# Designing a minibinder for a Vgr protein OB-fold domain

The target is a Gp5/Type VI secretion system Vgr protein OB-fold domain-containing protein from Pseudomonadota.

Target sequence: MNSPNAMPGVASAIVKERNGKGQIKVEFPWLDESLRSDWISVASAMAGKGRGLCVMPEIDDEVLVAFNHGHFDKPVVIGALWNGVDAPPHSDPRERIFRSVNGHAIRMIDSTPGSGDFGCLVIEDAHGNMITLSNGKISISATAVLEIEAPFVTINGRPVQIVDAPI

Starting binder: MSKLKEFLNELLEAYKNGELSEEDFGGFLSFLSLFEVNKDWYKRNGISEEEYIKRAEEEYERRKKQ

Predicted complex (target, then binder):
Amino acid sequence: MNSPNAMPGVASAIVKERNGKGQIKVEFPWLDESLRSDWISVASAMAGKGRGLCVMPEIDDEVLVAFNHGHFDKPVVIGALWNGVDAPPHSDPRERIFRSVNGHAIRMIDSTPGSGDFGCLVIEDAHGNMITLSNGKISISATAVLEIEAPFVTINGRPVQIVDAPI
Amino acid sequence: MSKLKEFLNELLEAYKNGELSEEDFGGFLSFLSLFEVNKDWYKRNGISEEEYIKRAEEEYERRKKQ
């Protein structure tokens, strides 16, 4: 027999609306009709007043919706699912990646064990600009312009002087 | 047409007639979808579709009295 707290609490659904307040509306695939849920909050790490990991699902993403045991309490989106149509950004378990729709990314790349090389950390955008922290090196590469602006800039303790005005 | 789909259609008509808010309709839709997605679990645990719908009907009547 059922315990009072032994109900299933999850269903997959498809994202159809976003409201800019950390909530989405979904459609459940068992229906033929375009019927939509109420606004459902998306769970996120450290979510709170003006803080947290704000990474919202895209329209048409498949998400997993969890339901609170409190009967008609508001459900919560707990994550998005890759599927046979929506593949992850790569399959290599040694690369951990945070990649946006347009291809901007933060990547942590572990090298093969036993080499003495631990791999690298990369911050890159879709245009080819990148910052790489690797074995013994930090590299900053821009496709057109690298601008460094501060009241005072030093390299190895030496101030960087402004070149005289051009013609 | 399943009993659950029939009840959902009744709720949809109530929404169209202004008797049920969009928010409440969406909430019931989500609640009924939980049953449909997990039919095998509810069957194994002795909770019929009719029993599940009864819970939703009780909540609907409760909200009408507010």

All structures and binding outcomes here are computed predictions, not measurements.

## Design 1

Problem: What do L29H, S30A and R63K do to the starting binder?

Solution: It is predicted to bind worse. Binder Leu29 originally rests against target Leu31, Leu35 and Arg36, and Ser30 against target Phe28 and Phe67. Polar histidine may suit that leucine patch poorly, but no reliable pose emerges to separate the changes.

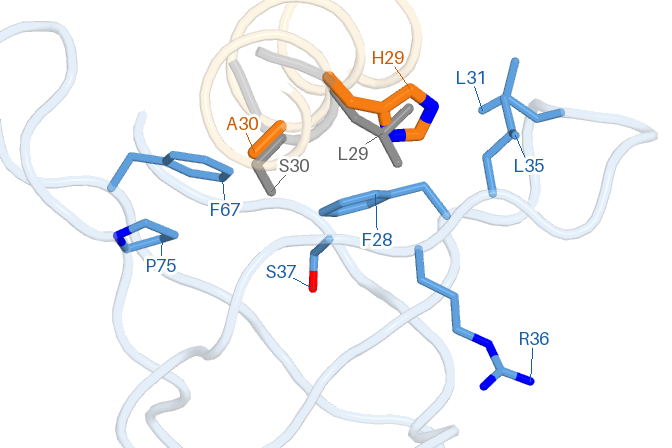
L29H and S30A overlaid on the earlier pose near target Phe28, Leu31 and Leu35, with old side chains gray, new ones orange and target residues blue. The close-ups each come from a single predicted structure, whose polar contacts are dashed; the text follows the consensus of the predictions, so the two can differ.

## Design 2

Problem: How do E23Y, G27Y and Y42F fare together?

Solution: Predicted binding is worse, and the placement uncertain. Two tyrosines might crowd target Asp38, while binder position 42 loses a hydroxyl beside target Met7 and Pro8.

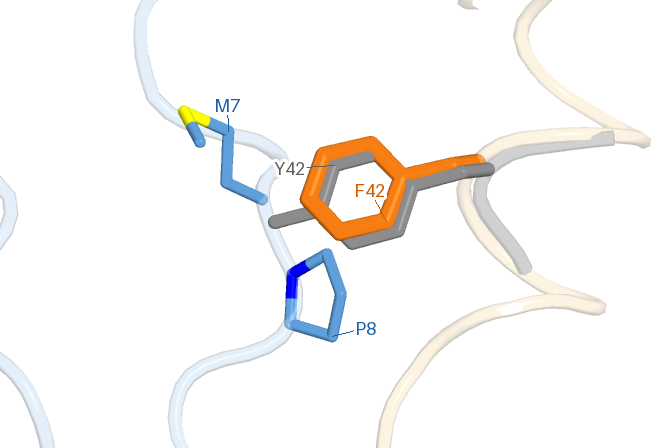
Y42F overlaid on the earlier pose beside target Met7 and Pro8.

## Design 3

Problem: What about E36L alone?

Solution: This design is predicted to bind worse. Binder Glu36 lies against target Trp30, seemingly a reasonable partner for leucine. The variant has no dependable pose, and the contacts leave the loss unexplained.

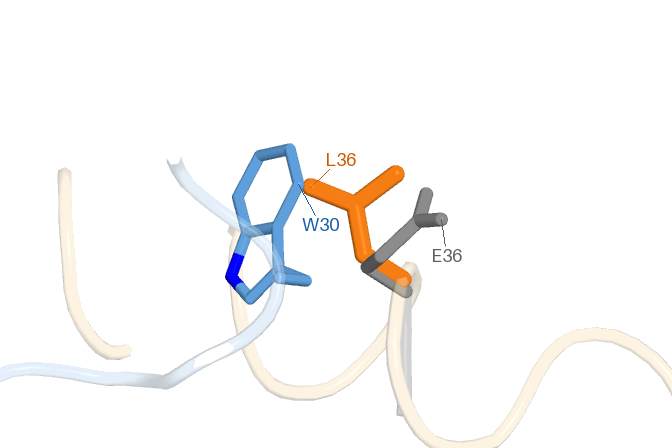
E36L overlaid on the earlier pose beside target Trp30.

## Design 4

Problem: What follows from N45F and R55K?

Solution: The pair is predicted to bind worse. Binder Asn45 has no consistent partner and Arg55 only grazes target Phe72, so, without a trustworthy new pose, the cause is unclear.

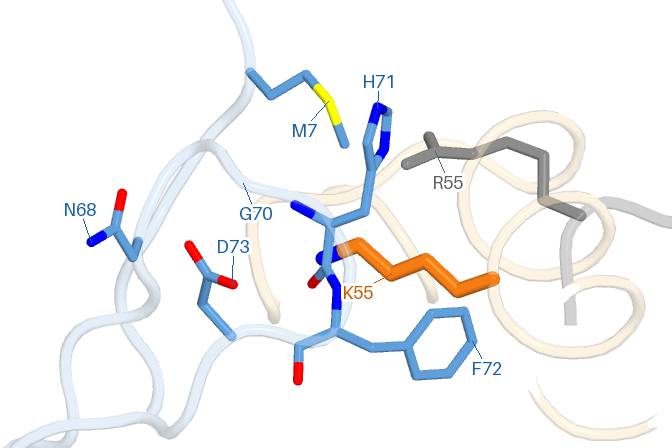
R55K overlaid on the earlier pose near target Met7 and Phe72.

## Design 5

Problem: How does the starting binder respond to A56V?

Solution: It is predicted to bind far better, and this becomes the working design. In the binder's third helix, Ala56 hardly reaches target Phe72, whereas valine sits against it, probably burying more of the ring. Binder Phe28 gives up that contact, but Arg63 gains a hydrogen bond to target Phe72's backbone, and Phe31 reaches target Phe67.

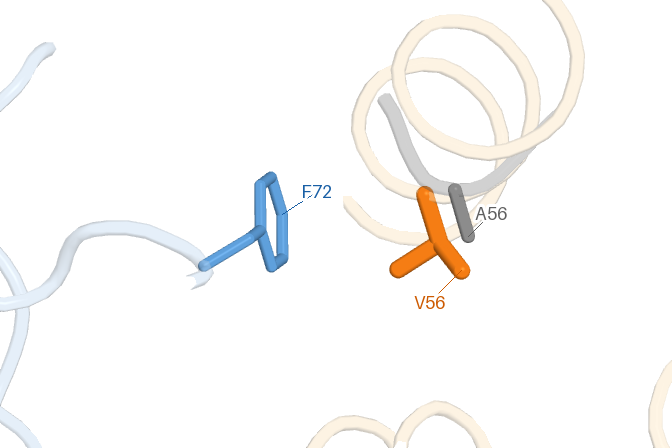
A56V beside target Phe72.

## Design 6

Problem: What does L34I do in the second helix?

Solution: Predicted binding worsens. Isoleucine keeps leucine's contacts with target Gly9 and Phe67 but loses Val10, and binder Arg63's hydrogen bond disappears. Branching nearer the backbone may shift the fit in this sequence.

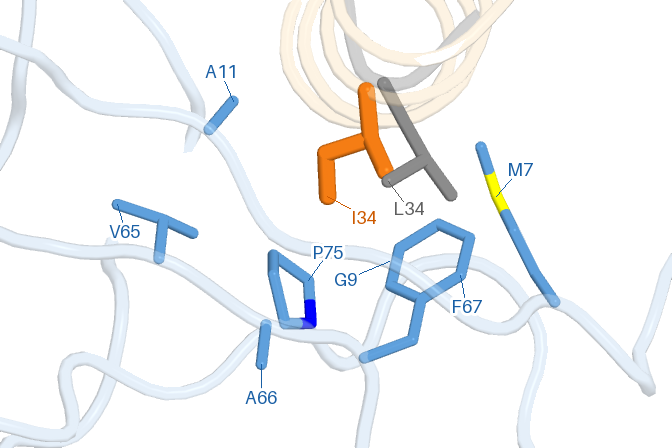
L34I near target Gly9 and Phe67.

## Design 7

Problem: What if G26S, L34I and V37Q come together?

Solution: The trio is predicted to bind worse. Binder Ser26 adds a hydrogen bond to target Asp38's backbone, and Gln37 adds bonds to target Ser12. However, binder Glu22 now sits near target Asp38, where repulsion might offset those gains.

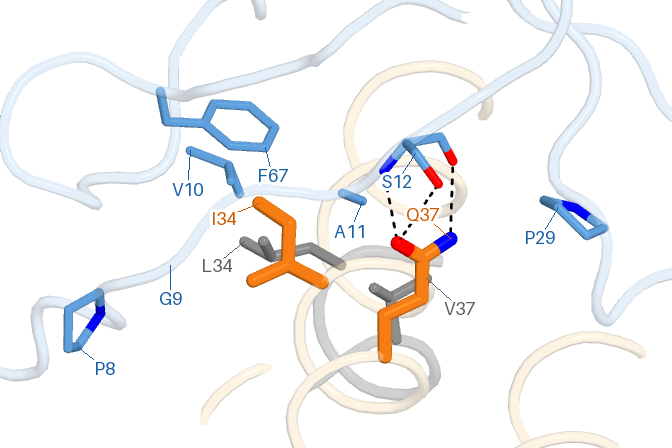
L34I and V37Q near target Ala11, Ser12 and Phe67.

## Design 8

Problem: How does N38Y affect the working design?

Solution: It is predicted to bind far worse, with no credible pose. Binder Asn38 touches target Pro8 and hydrogen-bonds to target Val10's backbone. Bulky tyrosine probably cannot reproduce that short-range bond.

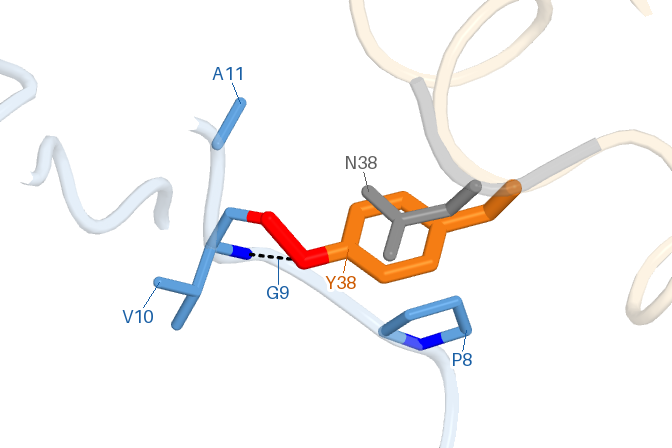
N38Y near target Pro8 and Val10.

## Design 9

Problem: Where do L4D and N45M lead?

Solution: Predicted binding is far worse. Binder Leu4, in the first helix, leans on target Trp30, while Asn45 only brushes target Asn2. Placing a charge against tryptophan is a plausible cost, but the changes are not separated and the new pose is unreliable.

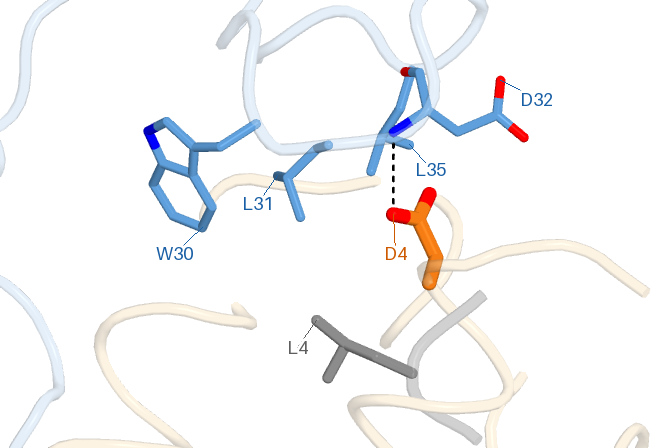
L4D near target Trp30 and Asp32.

## Design 10

Problem: What happens with G27M, L34I and V37Q?

Solution: The result is predicted to bind better and becomes the working design. Binder Gly27 scarcely meets target Asp38, but methionine reaches target Phe67, Phe72 and Asp73. Binder Ile34 adds target Ala11 to its contacts, and Gln37 bonds to target Ser12. Design 7 shares those two changes, suggesting that methionine against aromatic rings makes the difference, though that design also carries G26S.

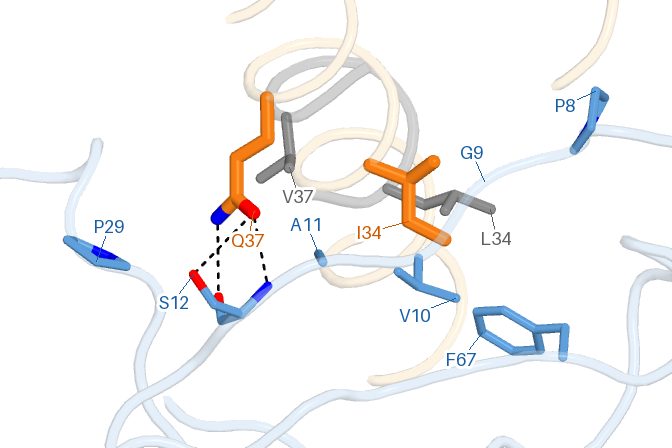
L34I and V37Q near target Val10, Ala11 and Ser12.

## Design 11

Problem: What is the effect of G26S, F31Y and I53V?

Solution: This combination is predicted to bind far worse. Binder Phe31 nestles among target Met7, Phe67, Gly70, His71 and Phe72. Tyrosine trades the Gly70 and His71 packing for a backbone hydrogen bond, so its hydroxyl may disturb the fit. Binder Ser26 again bonds to target Asp38, and position 53 has no lasting contact; neither change can be ruled out.

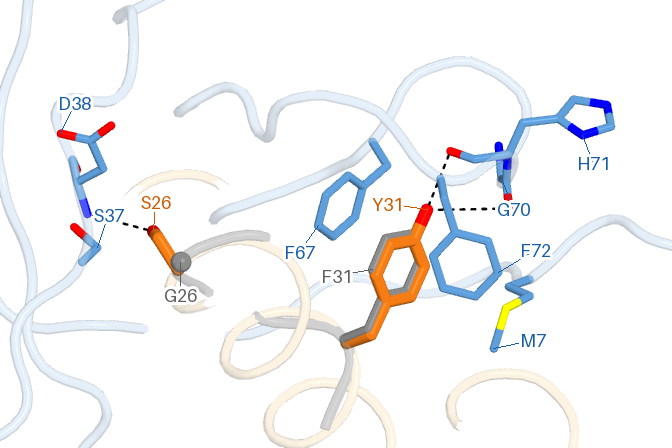
F31Y and G26S near target Asp38, His71 and Phe72.

## Design 12

Problem: How do L12I, E23K and Y52G compare with the working design?

Solution: They give far worse predicted binding. Binder Ile12 retains the contact with target Leu35, but Lys23 forfeits a salt bridge to target Lys74, and Gly52 almost loses target Met7. Glycine may also destabilize the third helix.

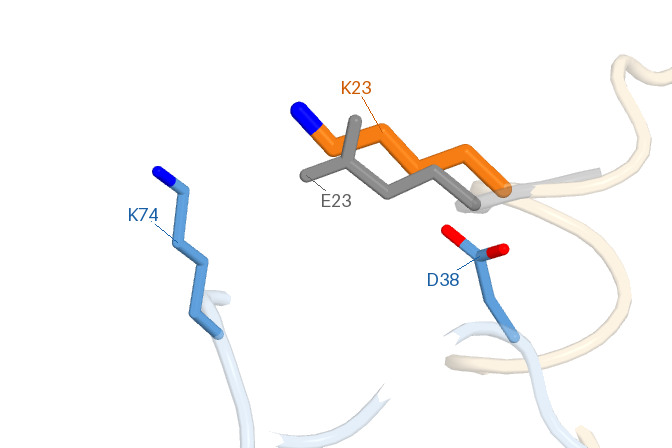
E23K near target Asp38 and Lys74.

## Design 13

Problem: What comes of pairing L12S with F31Y?

Solution: The design is predicted to bind far worse. Binder Ser12 lets go of target Leu35. Binder Tyr31 hydrogen-bonds to the target backbone but loses packing with Met7, Gly70 and His71 there. The polar bonds apparently fail to repay the lost packing.

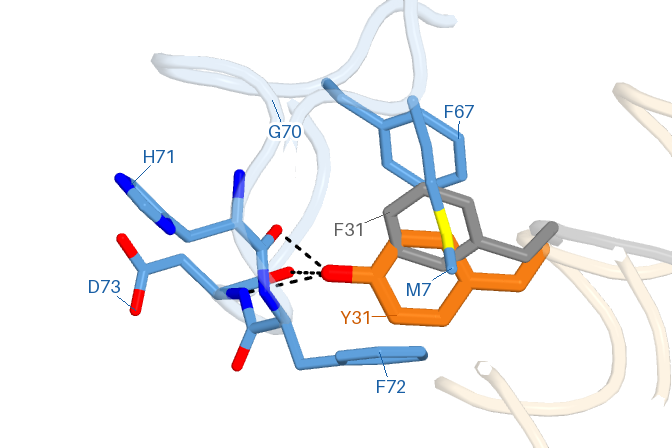
F31Y near target His71, Phe72 and Asp73.

## Design 14

Problem: What about G26S with S30I?

Solution: This design is predicted to bind better, and both changes are carried forward. Binder Ile30 keeps serine's contacts with target Phe28 and Phe67 and adds Val65 and Pro75, plausibly filling a hydrophobic hollow. Binder Ser26 hydrogen-bonds to target Asp38's backbone, where glycine only skims the surface. G26S also appears in two losing designs, and neither change is tested alone.

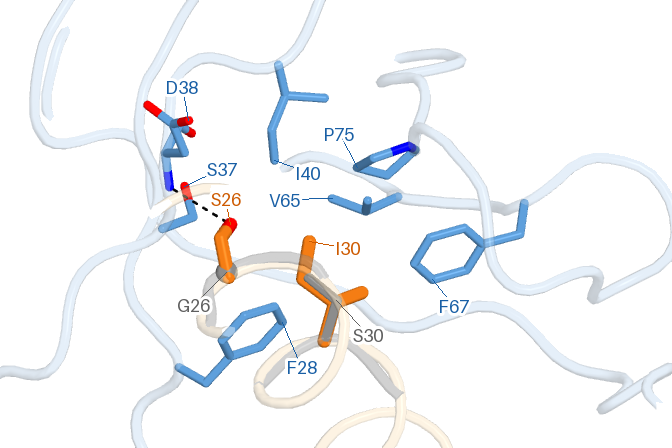
S30I and G26S near target Phe28, Asp38, Val65 and Pro75.

## Design 15

Problem: What does Q37P do?

Solution: Predicted binding becomes far worse, and the pose doubtful. Binder Gln37 touches target Ala11 and hydrogen-bonds to Ser12 beside it. Proline cannot make those bonds and probably distorts the second helix.

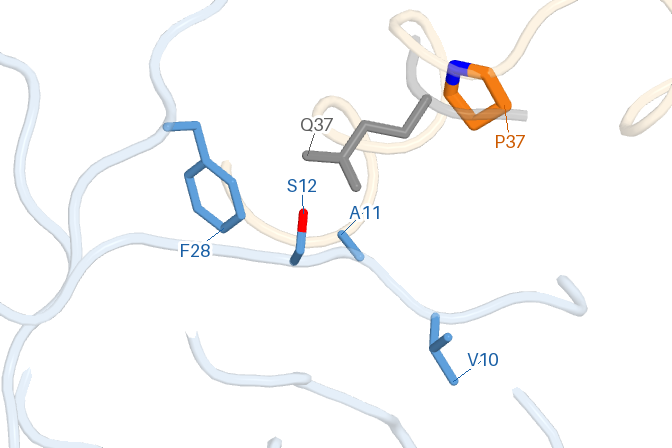
Q37P overlaid on the earlier pose near target Ala11 and Ser12.

## Design 16

Problem: And Q37S?

Solution: It is predicted to bind about equally well, so the working design stays. Serine keeps the contact with target Ala11 without bonding to target Ser12. Those bonds therefore look dispensable, pointing to helix disruption as proline's likelier problem.

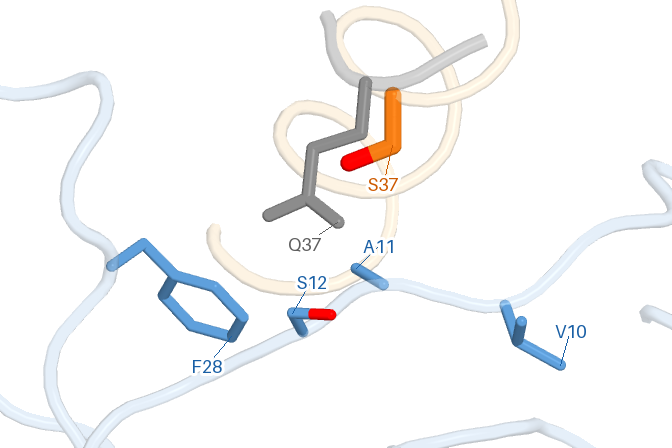
Q37S near target Ala11 and Ser12.

## What this target wants

Design 14 is the overall best, predicted to bind far better than the start, with a confidently modelled interface. It carries G26S, G27M, S30I, L34I, V37Q and A56V.

Final binder: MSKLKEFLNELLEAYKNGELSEEDFSMFLIFLSIFEQNKDWYKRNGISEEEYIKRVEEEYERRKKQ

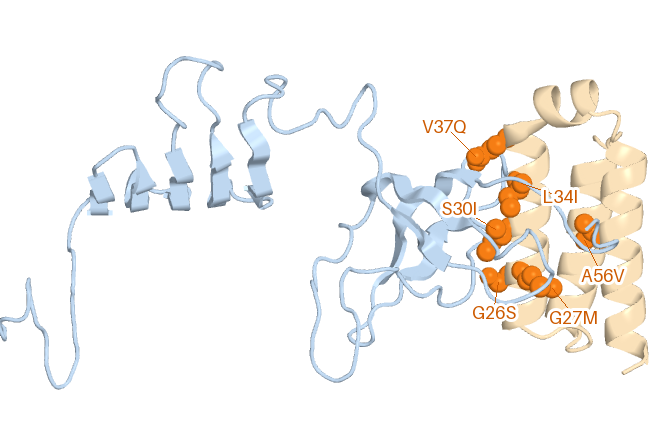
The final complex, with the target pale blue, the binder pale orange and changed side chains as orange spheres.

The predictions favor a second helix that covers target Phe28, Phe67 and Phe72 with hydrophobic side chains: binder Leu29, Met27, Ile30, Phe31 and Ile34. Binder Leu4, Leu8 and Leu12 extend that coverage over target Trp30, Leu31 and Leu35. Valine at binder position 56 gives the only isolated gain, although its direct contact is no longer evident in the final model.

Among the binder's polar residues, the predictions favor keeping Glu36 beside target Trp30 and Asn38 bonded to the target backbone. Ser26 fits alongside Ile30, and position 37 accepts glutamine or serine.

They disfavor binder Leu36, Pro37, Tyr38 and L34I on its own. Asp4, Ser12, Lys23, Tyr31 and Gly52 also look risky, though each is tried only in combination. Extra hydrogen bonds do not reliably improve predicted binding, especially when packing is lost alongside them.